The target is the HTH-type transcriptional repressor YtrA from Clostridia: MIYDEWVFHDVEHIYLQLIKKIRCAIYSGQLSAGEKIPSVREMAKILHINPNTVMRAYKIVSNDKLIVSYRNGQYSVTTDEQYIAKSERILQRYFVVLTSIICLH

The starting binder is a nanobody: EVQLVESGGGLVEAGGSLRLSCVASGLTSTILSMAWFRQVPGQEREFVSHIRVIKDKTYYADSVKGRFTISRDNAKNAMYLQMNELKPDDTAVYYCAAGLFGGGLRIEPEDYVFWGQGTQVTVSS

Co-folded model of the target and the binder:
């Protein structure tokens, strides 16, 4: 699982780091359009972090329309492949994003 | 820095086949997507085909679907375009392109950072 390689540091809030890791996995193609991702509880167990931290990160990424929540508590990457490419281009133009090195390795 | 070099273009009769190659050199580990575009003089570059480095998922323009096949050889840092059942309308300069990200549907020239010099494909009737 790609999540086994995810590590967190102390200089930034964990939920912000998790948001960046999820975006990076989507934009790199490690997570495909429509691919299921772990539930909040499952992800918290995998990463050894507080479920509330995962829930906060998932809410933000879902509000950005990169992941979709289902009423059974499951999440997936959006199926809108054109949106994935478009949102990455907008992010690069609008903000300084230092994700390319992390995403490529 | 990444350099892309295309080869395999040429003159072929309608109905024939060609195989284009694109060899990448330099910091090739930074590449997560590759694509072929084509251009006729006086027109904008047209998307032909795209391949993701991760999972090797492919996508084709409707005009070439079923006739063209994109593939990669990771060991050689190479990408190929097998072009079958060629038509005069396929005549163009074909460009190899590479990008830093592979997620989503990457069909715009702006999705790609590195470009080759182009190779001419001419299909006679």
């Amino acid at each position: 699982m790609i999540y086994d390689e995810w590590v967190f540091h102390d200089v930034e809030h964990i939920y912000l780091q998790l948001i960046k890791k999820i975006r990076c996995a989507i934009y790199s193609g490690q997570l495909s359009a429509g691919e299921k991702i772990p539930s909040v509880r499952e992800m918290a167990k995998i990463l050894h972090i507080n479920p509330n931290t995962v829930m906060r990160a998932y809410k933000i990424v879902s509000n950005d329309k990169l992941i979709v929540s289902y009423r059974n508590g499951q999440y997936s990457v959006t199926t809108d492949e054109q949106y994935i490419a478009k949102s990455e281009r907008i992010l690069q133009r609008y903000f300084v994003v230092l994700t390319s090195i992390i995403c490529l390795h | 820095e990444v350099q892309l070099v295309e080869s395999g273009g040429g003159l072929v009769e309608a109905g024939g086949s060609l195989r284009l190659s694109c060899v990448a050199s330099g910091l090739t580990s930074t590449i997560l997507s590759m694509a072929w575009f084509r251009q006729v003089p006086g027109q904008e570059r047209e998307f032909v085909s795209h391949i993701r480095v991760i999972k090797d998922k492919t996508y084709y323009a409707d005009s070439v679907k079923g006739r063209f096949t994109i593939s990669r050889d990771n060991a050689k840092n190479a990408m190929y375009l097998q072009m079958n059942e060629l038509k005069p309308d396929d005549t163009a300069v074909y460009y190899c392109a590479a990008g830093l990200f592979g997620g989503g549907l990457r069909i715009e020239p702006e999705d790609y950072v590195f470009w080759g010099q182009g190779t001419q494909v001419t299909v006679s009737s």

The site combines helical stretches around target Tyr27 and Glu81 to Arg89 with a loop from Gly29 to Glu35. The nanobody's CDR3 loop lies against the helices, while CDR2 offers positive charges to target Glu35 and Glu81.

Numbering is sequential along each chain, with no antibody scheme, and every mutation is in the binder. Each step starts from the best design so far and is compared with it. All structures, gains and losses here are computed estimates, not measurements.

## Step 1: Ser29 and Gly103

Serine 29, which has no stable target contact, goes to leucine. Glycine 103, whose backbone hydrogen-bonds to that of target Tyr27, goes to phenylalanine. Is the prediction affinity-enhancing, affinity-reducing or neutral?

Result: Affinity-reducing. No reliable binding arrangement emerges, perhaps because a ring crowds the closely paired backbones.

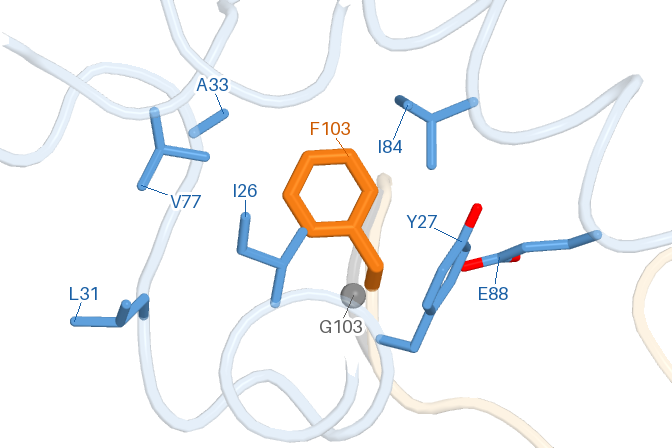
Glycine 103 to phenylalanine near target Tyr27 and Glu88, with the old residue gray, the new one orange and the target blue. Dashes in these pictures mark polar contacts in a single prediction; only those that persist from model to model count as bonds in the text.

## Step 2: Arg52 and Gly103

Arginine 52, salt-bridged to target Glu81, goes to histidine, and glycine 103, beside target Tyr27, to tyrosine. Is predicted binding tighter or looser?

Result: Much looser, with no dependable placement. Histidine is shorter and mostly uncharged, and tyrosine is bulky, so either could be responsible.

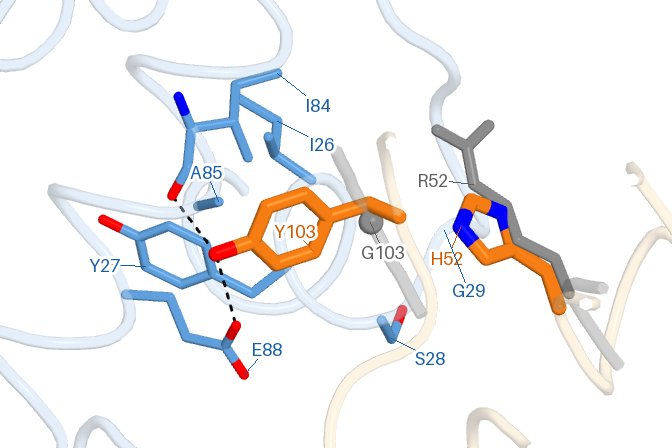
Glycine 103 to tyrosine and arginine 52 to histidine, with target Tyr27 and Glu88.

## Step 3: Thr30 and Gly103

Threonine 30, with no lasting target contact, goes to leucine, and glycine 103, bonded to target Tyr27, to valine. Is predicted binding up, down or flat?

Result: Sharply down, leaving the complex uncertain. Branched valine may resist a backbone shape that glycine adopts easily.

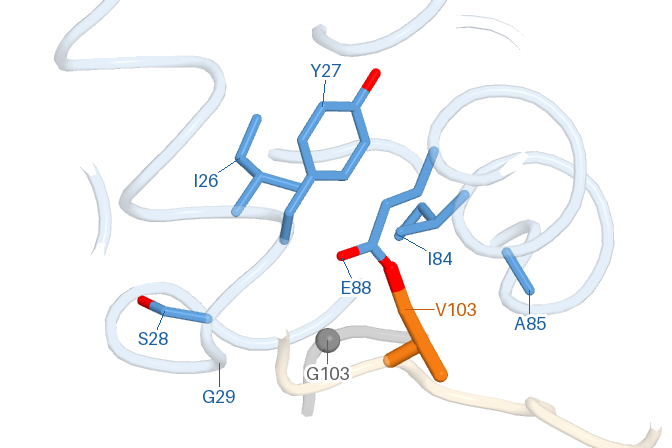
Glycine 103 to valine, near target Tyr27 and Ile84.

## Step 4: Arg106

Binder Arg106 rests against target Ala85 and forms a salt bridge with Glu88. Does arginine 106 to asparagine give better predicted affinity?

Result: Yes, and the mutation is carried forward. Asn106 hydrogen-bonds to target Glu88. Binder Leu100 gains packing and a backbone hydrogen bond with target Gln92, and binder Phe101 reaches target Leu91. Meanwhile, binder Lys55 loses target Ser32 and Glu35, and binder Lys57 loses target Glu81. The shorter side chain may let CDR3 settle more comfortably against the helix.

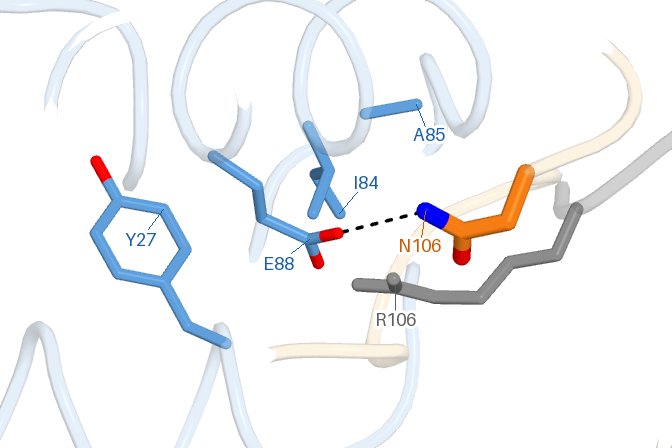
Arginine 106 to asparagine, near target Ala85 and Glu88.

## Step 5: Gly99

Binder Gly99 only grazes target Gln92. Is glycine 99 to aspartate predicted to enhance affinity, reduce it or be neutral?

Result: Strongly affinity-reducing, with no convincing fit. There may be little room here for a charged side chain.

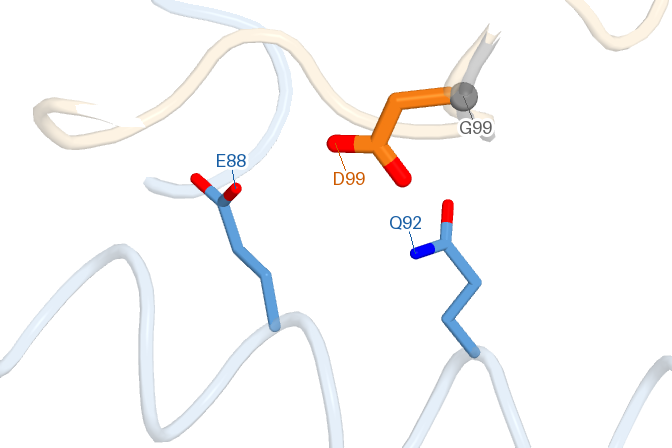
Glycine 99 to aspartate, overlaid on the earlier pose near target Glu88 and Gln92.

## Step 6: Val113

Binder Val113 sits against target Gln92. Is modelled binding tighter or looser after valine 113 to glutamine?

Result: Far looser, and the binder's position becomes unclear. A flexible, polar side chain probably replaces valine's compact packing poorly.

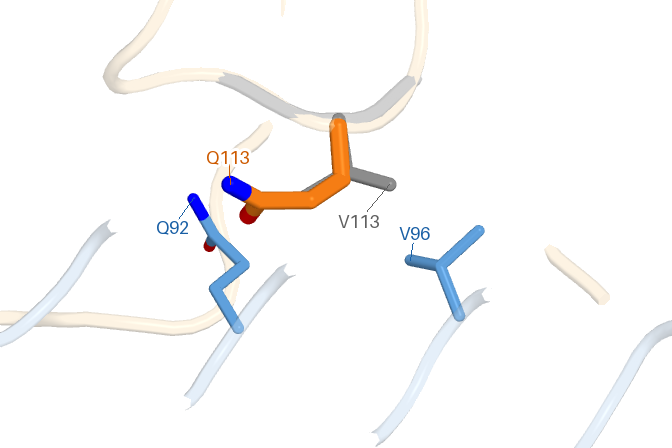
Valine 113 to glutamine, overlaid on the earlier pose near target Gln92 and Val96.

## Step 7: Asp111 and Tyr112

Binder Asp111 packs and forms a salt bridge with target Arg89, and its backbone bonds to target Gln92, which binder Tyr112 brushes. With aspartate 111 to lysine and tyrosine 112 to glutamate, is predicted binding up, down or flat?

Result: Far down, with no trustworthy complex. Lysine may repel target Arg89, and losing the tyrosine ring may unsettle CDR3.

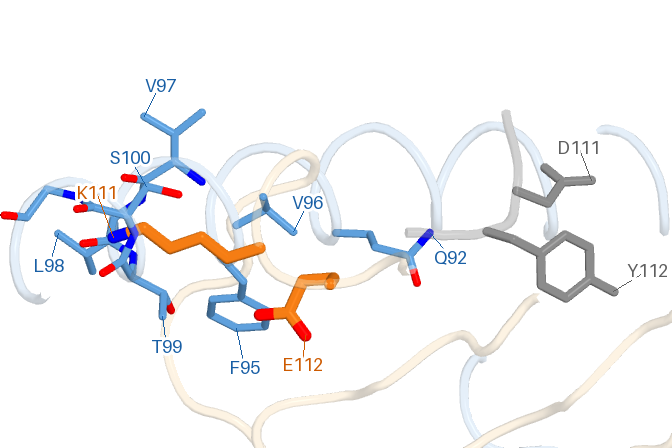
Aspartate 111 to lysine and tyrosine 112 to glutamate, overlaid on the earlier pose near target Gln92 and Phe95.

## Step 8: Leu32 and Asp111

Leucine 32, touching target Ser28, goes to phenylalanine, and aspartate 111, paired with target Arg89, to glutamate. Does predicted affinity improve?

Result: No, it is poorer. Phe32 keeps target Ser28 and adds Cys103 and His105. Glu111 still touches target Arg89 but loses the salt bridge. Target Gln92 loses its bonds to binder residues 100 and 111 and gains one to binder Glu110. The longer acid may shift the loop, though phenylalanine could share the blame.

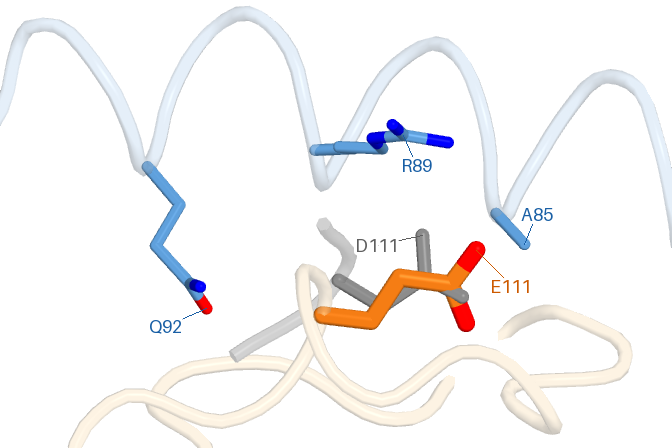
Aspartate 111 to glutamate, near target Arg89 and Gln92.

## Step 9: Gly103 and Leu105

Glycine 103, bonded to target Tyr27 and Glu88, goes to serine. Leucine 105, which pairs backbones with target Glu81 and lies against it and Gln82, goes to phenylalanine. Is the expected effect on affinity enhancing, reducing or neutral?

Result: Strongly reducing, without a reliable arrangement. Added bulk at either position could pry apart the backbone bonds.

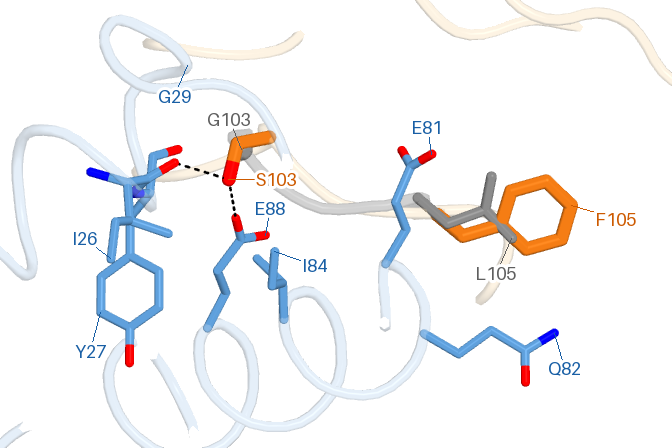
Glycine 103 to serine and leucine 105 to phenylalanine, near target Tyr27 and Glu81.

## Step 10: Ile54 and Asp111

Isoleucine 54, against target Ser28 and Gln30, goes to valine, and aspartate 111, salt-bridged to target Arg89, to asparagine. Is predicted binding tighter or looser?

Result: Tighter, and both mutations are kept. Val54 touches target Gly29 and Gln30. Asn111 hydrogen-bonds to target Arg89 and the Ala85 backbone, retaining the Arg89 packing and Gln92 bond. Binder Lys55 and Lys57 recover the contacts lost in step 4, while binder Leu100 lets go of target Gln92. The new hydrogen bonds may compensate for the salt bridge, or the smaller valine may bring CDR2 closer.

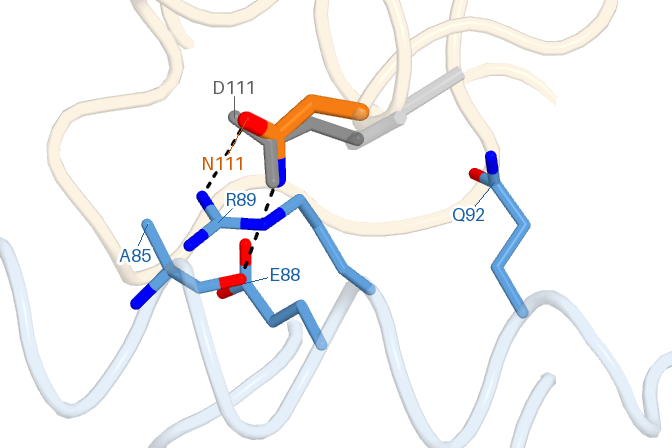
Aspartate 111 to asparagine, near target Ala85 and Arg89.

## Step 11: Gly102 and Gly103

Both binder glycines bond to the backbone of target Tyr27. After glycine 102 to aspartate and glycine 103 to phenylalanine, is computed binding up, down or flat?

Result: Steeply down, with no clear docking position. This turn probably lies too close to the target to take these side chains.

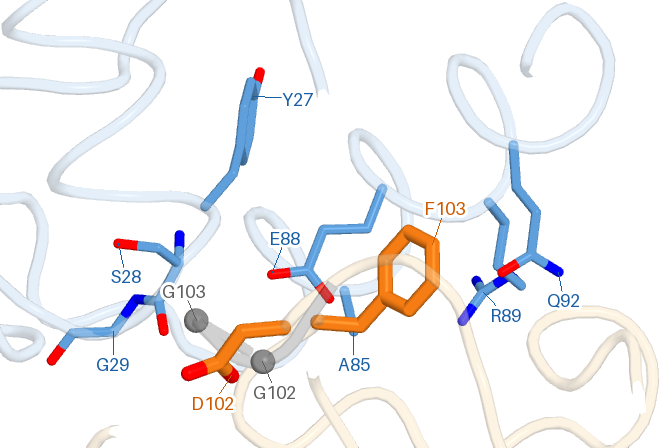
Glycine 102 to aspartate and glycine 103 to phenylalanine, overlaid on the earlier pose near target Tyr27 and Glu88.

## Step 12: Arg52

Binder Arg52 pairs its charge with target Glu81. Does arginine 52 to glutamate give better predicted affinity?

Result: No, far poorer, and no credible complex appears. Reversing the charge likely turns attraction into repulsion.

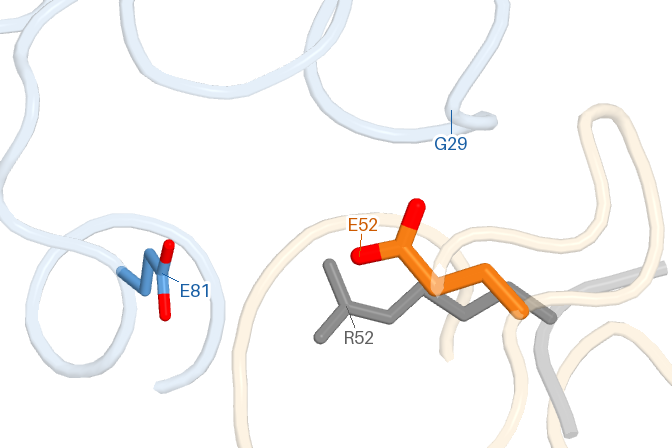
Arginine 52 to glutamate, near target Gly29 and Glu81.

## Step 13: Lys55 and Phe101

Lysine 55, bonded to target Gln30, Ser32 and Glu35, goes to valine. Phenylalanine 101, nestled among target Tyr27, Glu88, Leu91 and Gln92, goes to alanine. Is the prediction affinity-enhancing, affinity-reducing or neutral?

Result: Strongly affinity-reducing, with the placement unresolved. A polar network and a packing ring disappear together, and either loss could explain it.

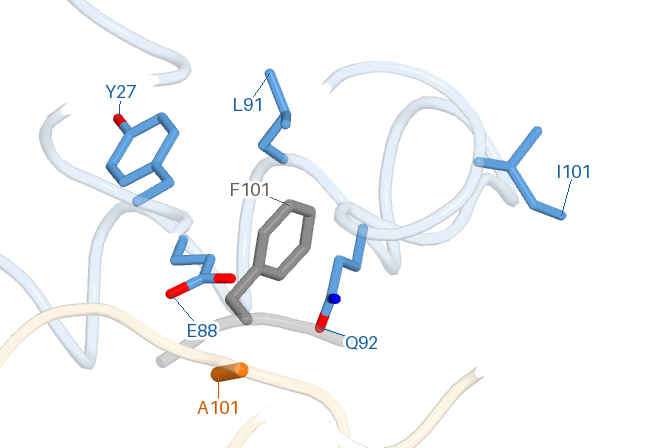
Phenylalanine 101 to alanine, near target Tyr27 and Leu91.

## Step 14: Gly102 and Gly104

These binder glycines make backbone bonds to target Tyr27 and Glu88, respectively. Is modelled binding tighter or looser after glycine 102 to proline and glycine 104 to serine?

Result: Much looser, with no dependable fit. Proline stiffens the backbone and lacks an amide hydrogen, while serine adds bulk, so either may distort the turn.

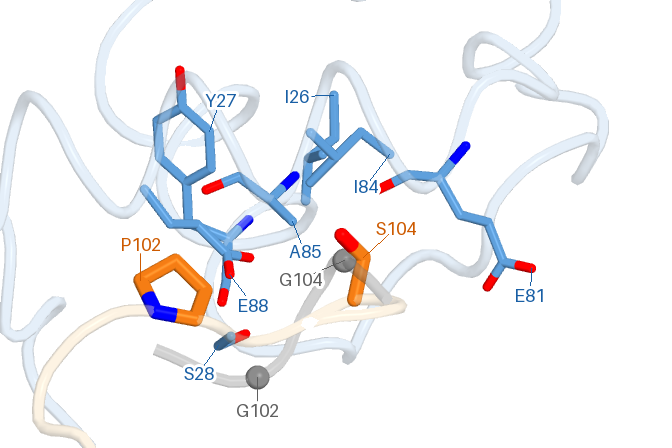
Glycine 102 to proline and glycine 104 to serine, overlaid on the earlier pose near target Tyr27 and Glu88.

## Step 15: Gly99 and Asn106

Glycine 99, skimming target Gln92, goes to phenylalanine, and asparagine 106, hydrogen-bonded to target Glu88, to tyrosine. Is predicted binding up, down or flat?

Result: Far down, and the geometry is uncertain. Two new rings may be more than CDR3 can accommodate.

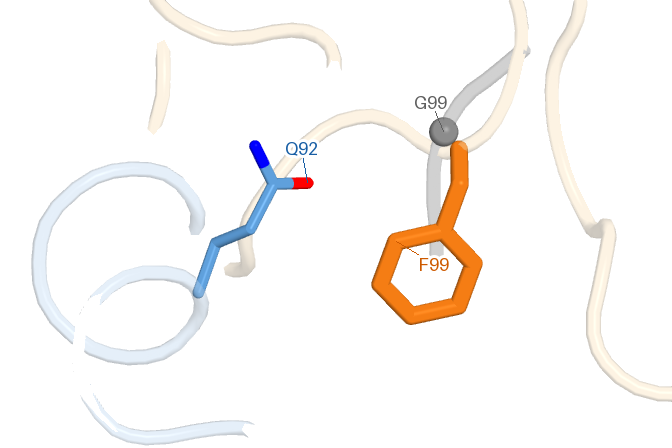
Glycine 99 to phenylalanine, overlaid on the earlier pose near target Gln92.

## Step 16: Gly99 again

Binder Gly99 still makes only light contact with target Gln92. With Val54 and Asn111 now in the binder, does glycine 99 to aspartate improve predicted affinity?

Result: No, it is again far poorer, with no reliable placement. So slight a contact does not explain the loss, which may reflect loop shape.

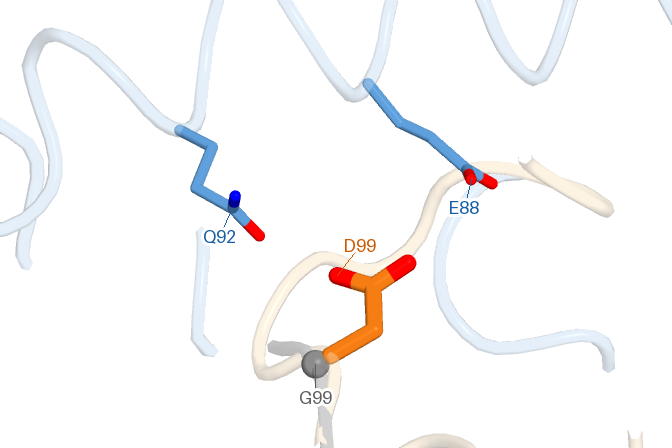
Glycine 99 to aspartate, overlaid on the earlier pose beside target Glu88 and Gln92.

## Step 17: Leu100 and Asn106

Leucine 100, against target Phe95, goes to isoleucine, and asparagine 106, bonded to target Glu88, to glycine. Is the prediction affinity-enhancing, affinity-reducing or neutral?

Result: Affinity-enhancing, and both mutations stay. Ile100 still meets target Phe95, while Gly106 gives up the hydrogen bond and just brushes target Ala85. The contacts do not explain the gain, and neither mutation can be credited alone.

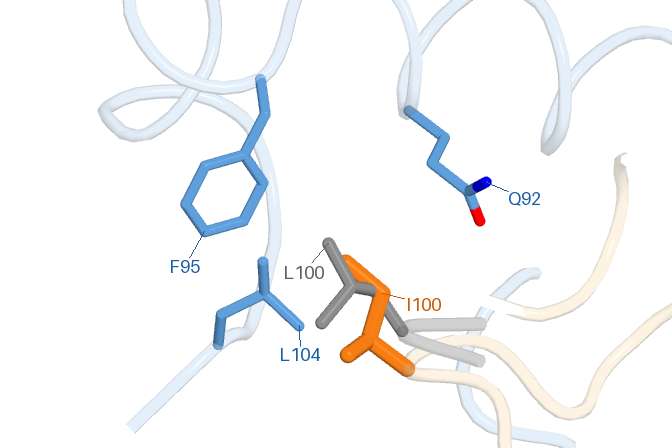
Leucine 100 to isoleucine, near target Gln92 and Phe95.

## What this target wants

The best design overall carries isoleucine 54 to valine, leucine 100 to isoleucine, arginine 106 to glycine and aspartate 111 to asparagine. It is predicted to bind far better than the start, with a confidently modelled interface.

Its sequence is: EVQLVESGGGLVEAGGSLRLSCVASGLTSTILSMAWFRQVPGQEREFVSHIRVVKDKTYYADSVKGRFTISRDNAKNAMYLQMNELKPDDTAVYYCAAGIFGGGLGIEPENYVFWGQGTQVTVSS

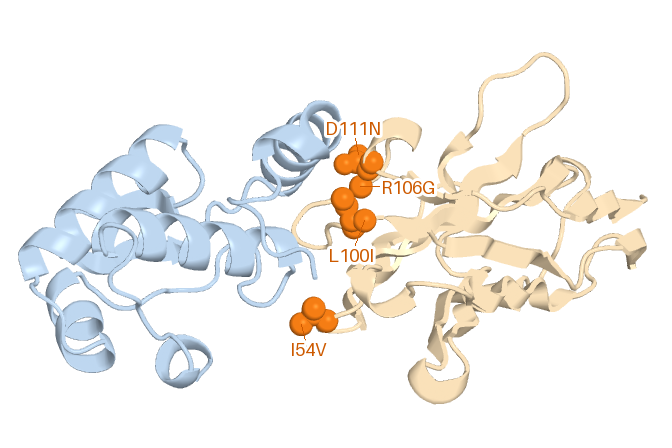
The final complex, with the target pale blue, the binder pale orange and side chains that differ from the start as orange spheres.

The predictions favor a CDR3 whose backbone hugs the target, with glycines at 102 to 104 bonding to target Tyr27 and Glu88. Every variant that replaced one fared worse, although each carried two mutations. Around this turn, they favor hydrophobic binder side chains: Ile100 on target Phe95, Phe101 between target Tyr27 and Leu91, Leu105 on target Glu81 and Gln82, and Val113 on target Gln92.

In CDR2, they favor positive charge, with Arg52 and Lys57 facing target Glu81 and Lys55 facing target Glu35, alongside a compact Val54. The evidence is clearest for Arg52. Other salt bridges appear dispensable: binder position 106 does well with asparagine or glycine, and position 111 with a neutral asparagine bonded to target Ala85 and Arg89.

On the binder, the predictions argue against side chains in the glycine turn, an acid at 52 or 99, and glutamine at 113. Less certainly, they also disfavor a long, charged side chain at 111.